The target is the protein GrpE from Actinomycetes.

Target sequence: MEDRWRRALADLDNLRKRHARELERERQTERSRTAAAFLPVLDNLELALNHAGADPGAIVEGVHAVRDQAVNVLELLGYPRHAETGVAFDPARHEVIGVVQDPDTSPGTVVDVLRPGYGDGEHQLRPAAVTVAKRE

Starting binder sequence: MSEEEKKKKAKKIIKKIKKLIEEIDPLLEELADAIDKSDDETDKEGLKEIYSDLVVLKDLAEAEKKKLEEEIS

All structures and changes in binding described here are computed predictions, not measurements.

## Trial 1

With L57E and E71D, the binder's predicted binding is far worse than that of the parent, the best design so far. In the parent, L57 on the second helix rests against the target's F38, V41 and A70, while E71 only grazes the target's R31. The model cannot place the variant reliably, plausibly because glutamate brings a charge into a greasy patch.

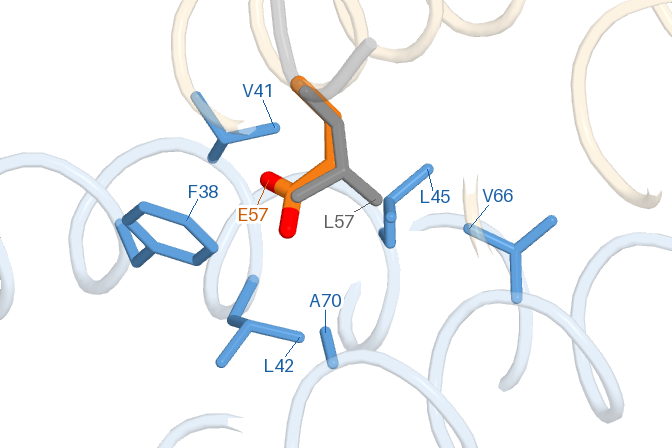
L57E near the target's F38, V41 and A70, with the old side chain in gray, the new one in orange and target residues in blue. In every panel, a dashed line is a polar contact in that particular model; the text counts only contacts that most of the models share.

## Trial 2

The model estimates that E30M, D53I and L60M together sharply diminish binding. The parent's D53 hydrogen-bonds to the target's N44, which an isoleucine side chain cannot do. Binder L60 lies against the target's A37 and F38, and binder E30 is peripheral. With no dependable structure for the variant, the blame cannot be divided.

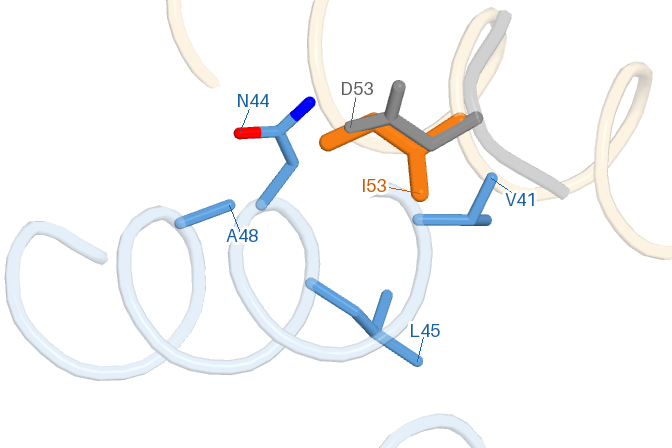
D53I beside the target's V41, N44, L45 and A48.

## Trial 3

For I17A with E71D, the predicted verdict is steady binding, and the parent stays. On the first helix, alanine gives up most of I17's contact with the target's V73, and the shorter D71 no longer reaches the target's R31. Neither contact seems essential. This also points to L57E as the main problem in trial 1.

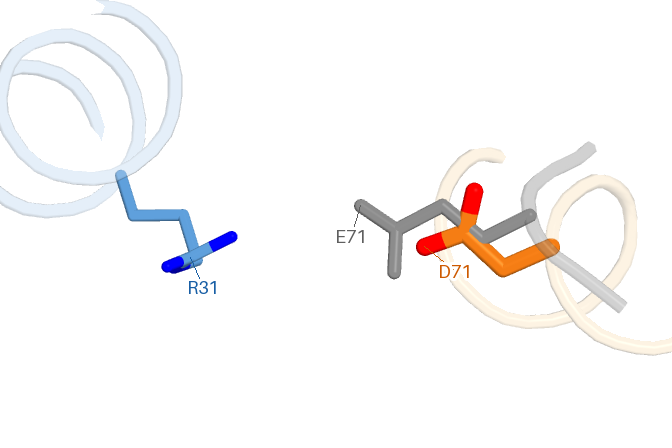
E71D and the target's R31.

## Trial 4

What I13V and L20F do to predicted binding is reduce it greatly. The parent's I13 meets the target's L76 and L77, and its L20 nestles among the target's V66, Q69 and A70. A rigid aromatic ring may not fit the leucine's space, but the variant's position is too uncertain to show this, and the trimmed residue 13 could contribute.

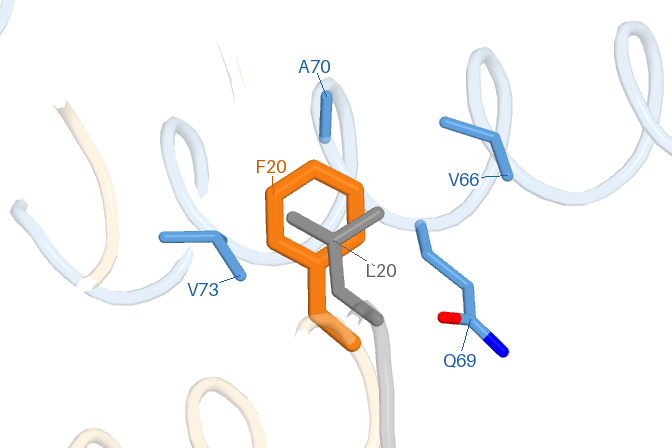
L20F among the target's V66, Q69, A70 and V73.

## Trial 5

The binder bearing L60V, E64D and E71K is expected to stick far less well than the parent. V60 still touches the target's A37 and F38, but D64 trades the target's L77 for T34, and K71 sits loosely by the target's R27. Binder D53 also loses the target's L45. Shorter side chains may loosen the second helix, and a lysine is a poor match for the target's nearby arginines.

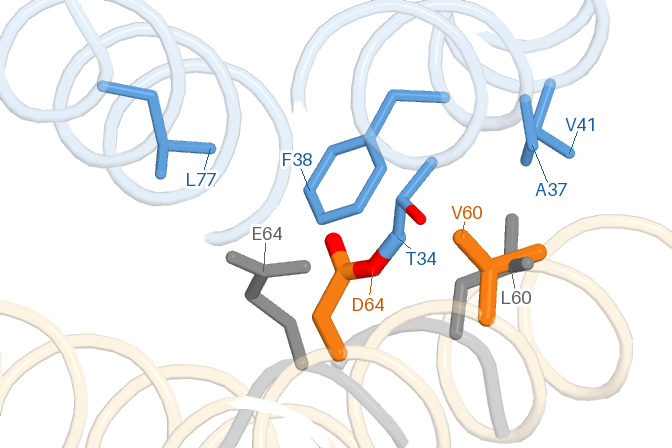
L60V and E64D with the target's T34, A37, F38, V41 and L77.

## Trial 6

With K12I, D53Q and L57I, binding is likely worse than the parent's. I57 keeps the target's V41 but loses F38 and A70, suggesting that shape matters here as well as greasiness. Q53 lies against the target's V41, N44 and L45 without the hydrogen bond, and I12 drops a faint contact with the target's L76. New contacts from binder I50 to target V63 and binder K67 to target T34 apparently do not compensate.

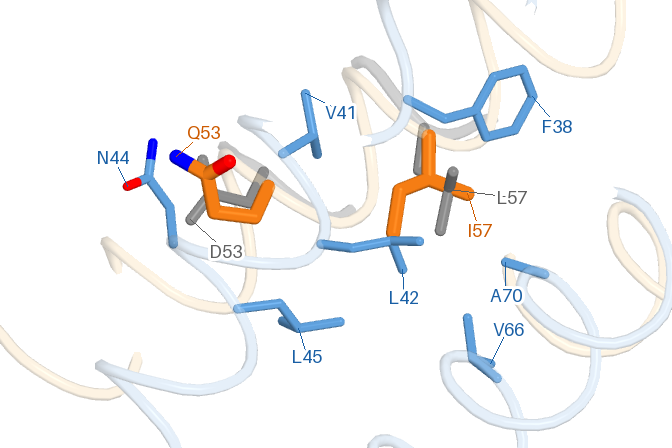
L57I and D53Q facing the target's F38, V41, N44, L45 and A70.

## Trial 7

The model estimates that L20Q, L47I and D53N cut binding severely. Glutamine puts a polar amide where the parent's L20 covers the target's V66 and A70, a likely cost. D53N removes the charge beside the target's N44, while L47 only brushes the target's I59 to begin with. No trustworthy complex emerges to separate these effects.

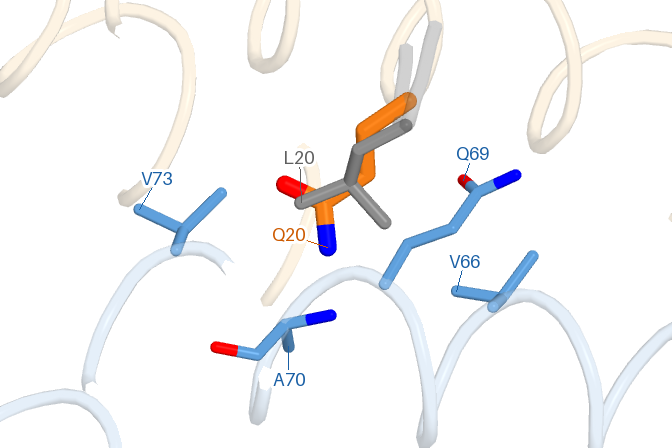
L20Q against the target's V66, Q69, A70 and V73.

## Trial 8

For I13V with I17D, the predicted verdict is much weaker binding. V13 holds the target's L77 but loses L76, and D17 hardly reaches the target's V73. Alanine at 17 gives up that contact harmlessly in trial 3, so the trouble may be a charge beside a nonpolar surface. I13V, now in two losing variants, is also a suspect.

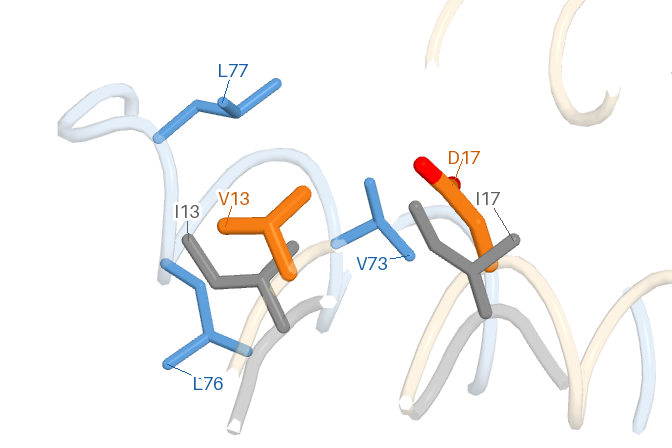
I13V and I17D opposite the target's V73, L76 and L77.

## Trial 9

What E23T and V56I do to predicted binding is improve it, and this variant becomes the parent. E23 lies along the target's A65 and V66, whereas T23 touches V66 and Q69 and hydrogen-bonds to Q69. Threonine suits such a mixed site, offering both a methyl and a hydroxyl. I56 keeps the contact with the target's V41 using a slightly larger side chain, though binder D53 loses the target's L45. Either change could account for the gain.

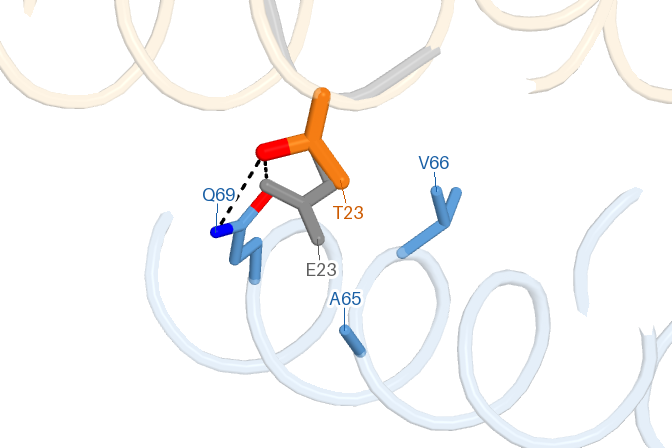
E23T next to the target's A65, V66 and Q69.

## Trial 10

The binder bearing E30Q and D53E is expected to stick about as well as the parent, which stays. Q30 remains at the fringe, near the target's A58 and I59. E53 preserves both the negative charge and the hydrogen bond to the target's N44, and reaches L45 too. Binder E64 gains a hydrogen bond to the target's T34, but the extra contacts bring no clear benefit.

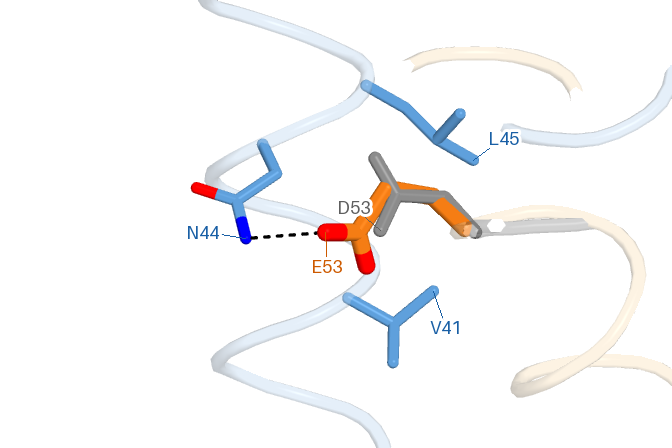
D53E with the target's V41, N44 and L45.

## Trial 11

With K19H and K67R, binding is likely equal to the parent's, so neither is kept. Like the lysine before it, H19 merely skims the target's Q69. The parent's K67 hydrogen-bonds to the target's T34, while R67 leans on T34 and forms a salt bridge with the target's E30. Binder E64 picks up a hydrogen bond to T34. Rearranging these polar contacts seems to be an even trade.

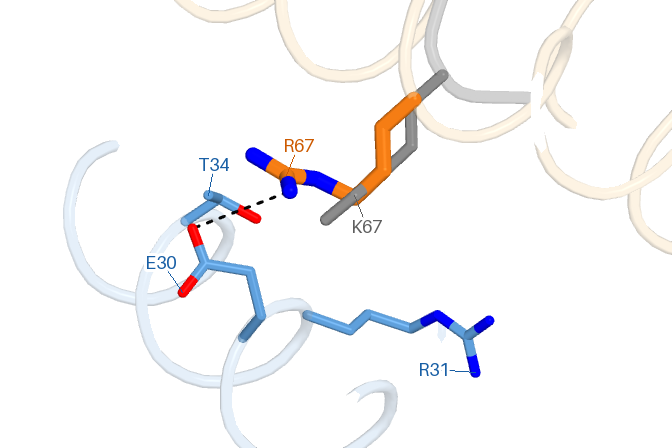
K67R near the target's E30, R31 and T34.

## Trial 12

The model estimates that A34L, D53T and L57Y greatly diminish binding. Tyrosine may be too bulky and polar for L57's place by the target's F38, and threonine may be too short to reach the target's N44. A34L adds bulk near the target's I59. These remain guesses, since the model finds no convincing way to dock the variant.

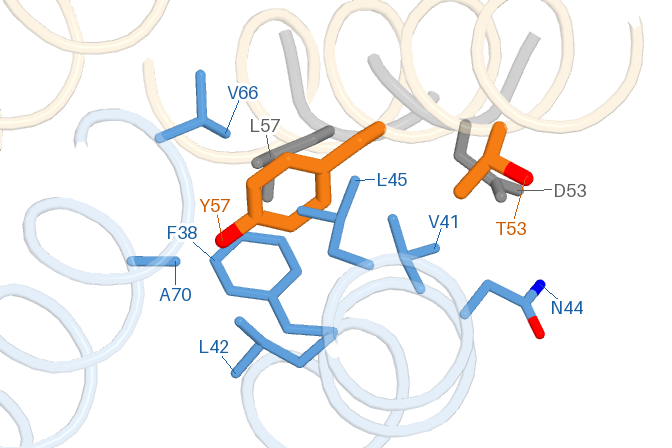
L57Y and D53T by the target's F38, V41, N44 and L45.

## Trial 13

For I24L with L60M, the predicted verdict is a steep decline. Both new residues keep their target partners, V66 for L24, and A37 and F38 for M60. The losses lie elsewhere: binder L20, L54 and E64 let go of the target's A70, V66 and L77, respectively, against one new backbone hydrogen bond between binder K19 and target Q69. Even conservative swaps may shift how the two helices sit.

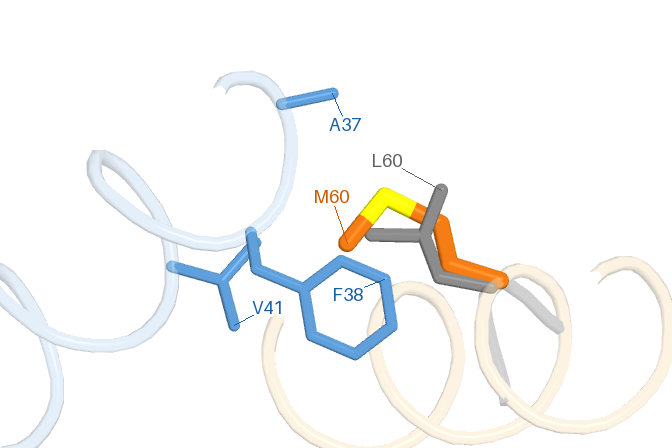
L60M against the target's A37, F38 and V41.

## Trial 14

What L31W and L57V do to predicted binding is reduce it drastically. Tryptophan could crowd the target's I59, which the parent's L31 already touches, and valine could leave a gap by the target's F38. The modelled complex is too unreliable to tell. Every replacement of L57 so far has come in a losing variant, though never alone.

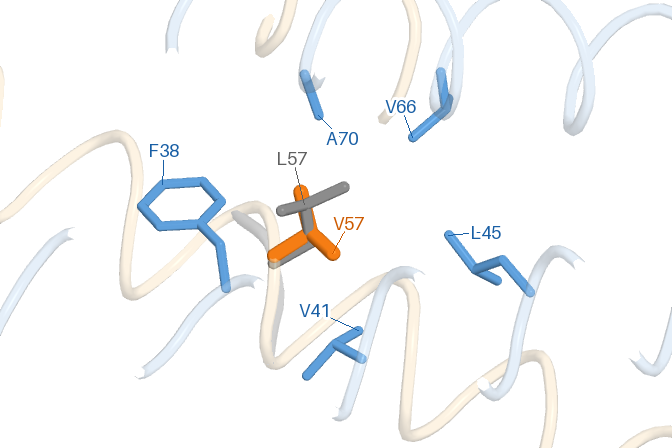
L57V facing the target's F38, V41 and A70.

## Trial 15

The binder bearing L47Y, A61S and K67A is expected to stick far better than the parent, and it takes over that role. Where L47 only grazes the target's I59, Y47 lays its larger side chain against it. S61, like the alanine it replaces, scarcely meets the target's F38.

A67 gives up the hydrogen bond to the target's T34, while binder E64 and E71 both gain salt bridges to the target's R31. Removing the lysine may free these glutamates to pair with the arginine. Both that and the tyrosine's packing are plausible causes, and neither is tested alone.

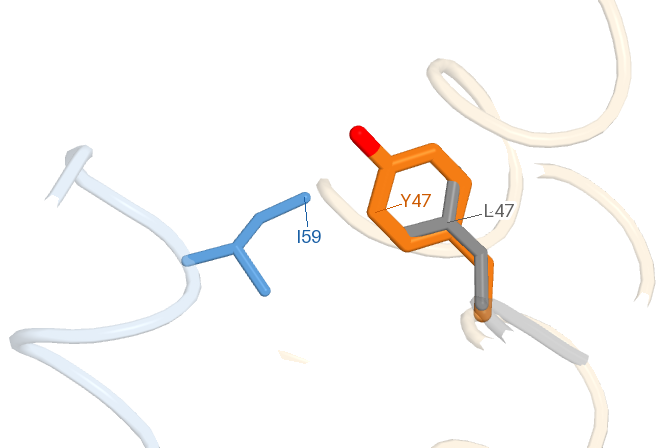
L47Y and the target's I59.

## Trial 16

With G46W and D53E, binding is likely level with the parent's, so the parent stays. G46 has no lasting contact, whereas W46 touches the target's A48, A52 and I59 and hydrogen-bonds to A48's backbone. E53 again keeps the bond to the target's N44 and adds L45, and binder I50 and L57 gain the target's V63 and V41, respectively. However, binder E64 loses its salt bridge to the target's R31, which may offset the gains.

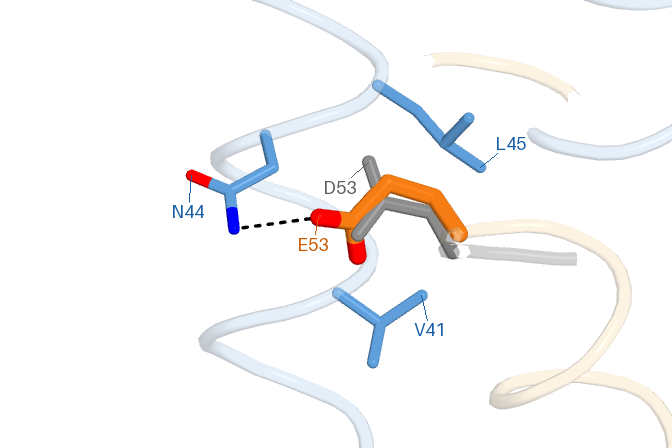
D53E alongside the target's V41, N44 and L45.

## Trial 17

The model estimates that I13T, D25N and G46W leave binding about unchanged, and they are not kept. T13 retains both of I13's target partners, L76 and L77, so isoleucine is evidently not required there. Binder residue 25 stays off the interface. W46 again meets the target's A48 and A52, and again binder E64 loses its salt bridge to the target's R31.

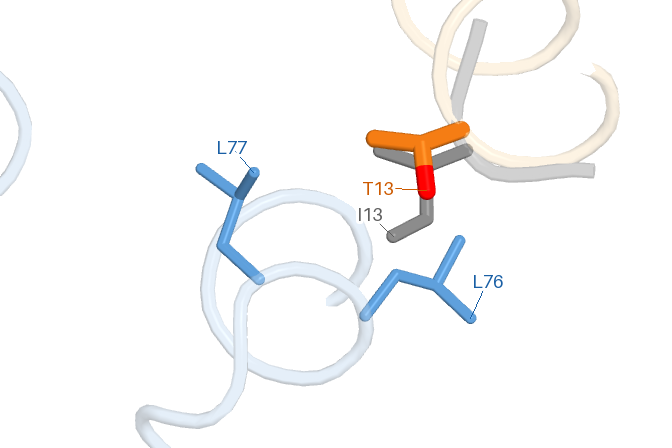
I13T beside the target's L76 and L77.

## What the target wants

The best design comes from trial 15. It carries E23T, V56I, L47Y, A61S and K67A, and is predicted to bind far better than the starting binder, with a confidently modelled interface.

Final binder sequence: MSEEEKKKKAKKIIKKIKKLIETIDPLLEELADAIDKSDDETDKEGYKEIYSDLVILKDLSEAEKKALEEEIS

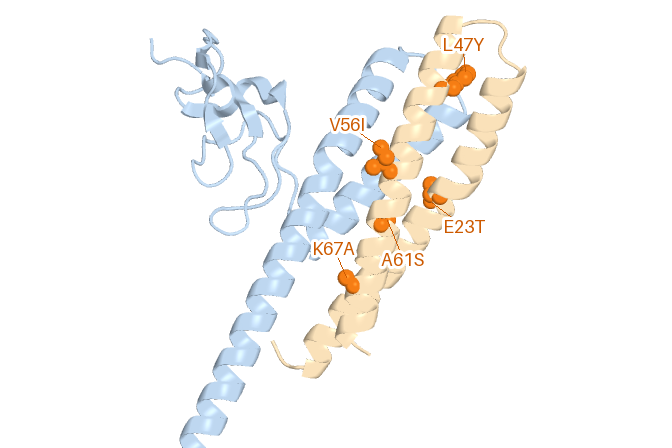
The final complex, with the target in pale blue, the binder in pale orange and side chains that differ from the start as orange spheres.

The predictions favor two helices presenting closely fitted nonpolar side chains. On the binder's first helix, L20, I24, L27 and L31 cover the target from I59 to A70. On its second, L54, I56, L57 and L60 meet the target's A37, F38, V41, L45 and V66. Leucine looks safest at binder positions 20, 57 and 60, where every replacement comes in a losing variant, although always with other changes.

Around this core, the predictions favor threonine at binder position 23 for the target's Q69 and tyrosine at 47 for its I59. They also favor an acidic residue at 53 for the target's N44, and glutamates at 64 and 71, with alanine at 67, facing its R27 and R31.

Binder positions 13 and 17 are more forgiving, accepting threonine and alanine, respectively, though both variants with V13 fare badly. The predictions argue against charges on the nonpolar face, reshaping the core leucines, and assuming that more contacts mean tighter binding.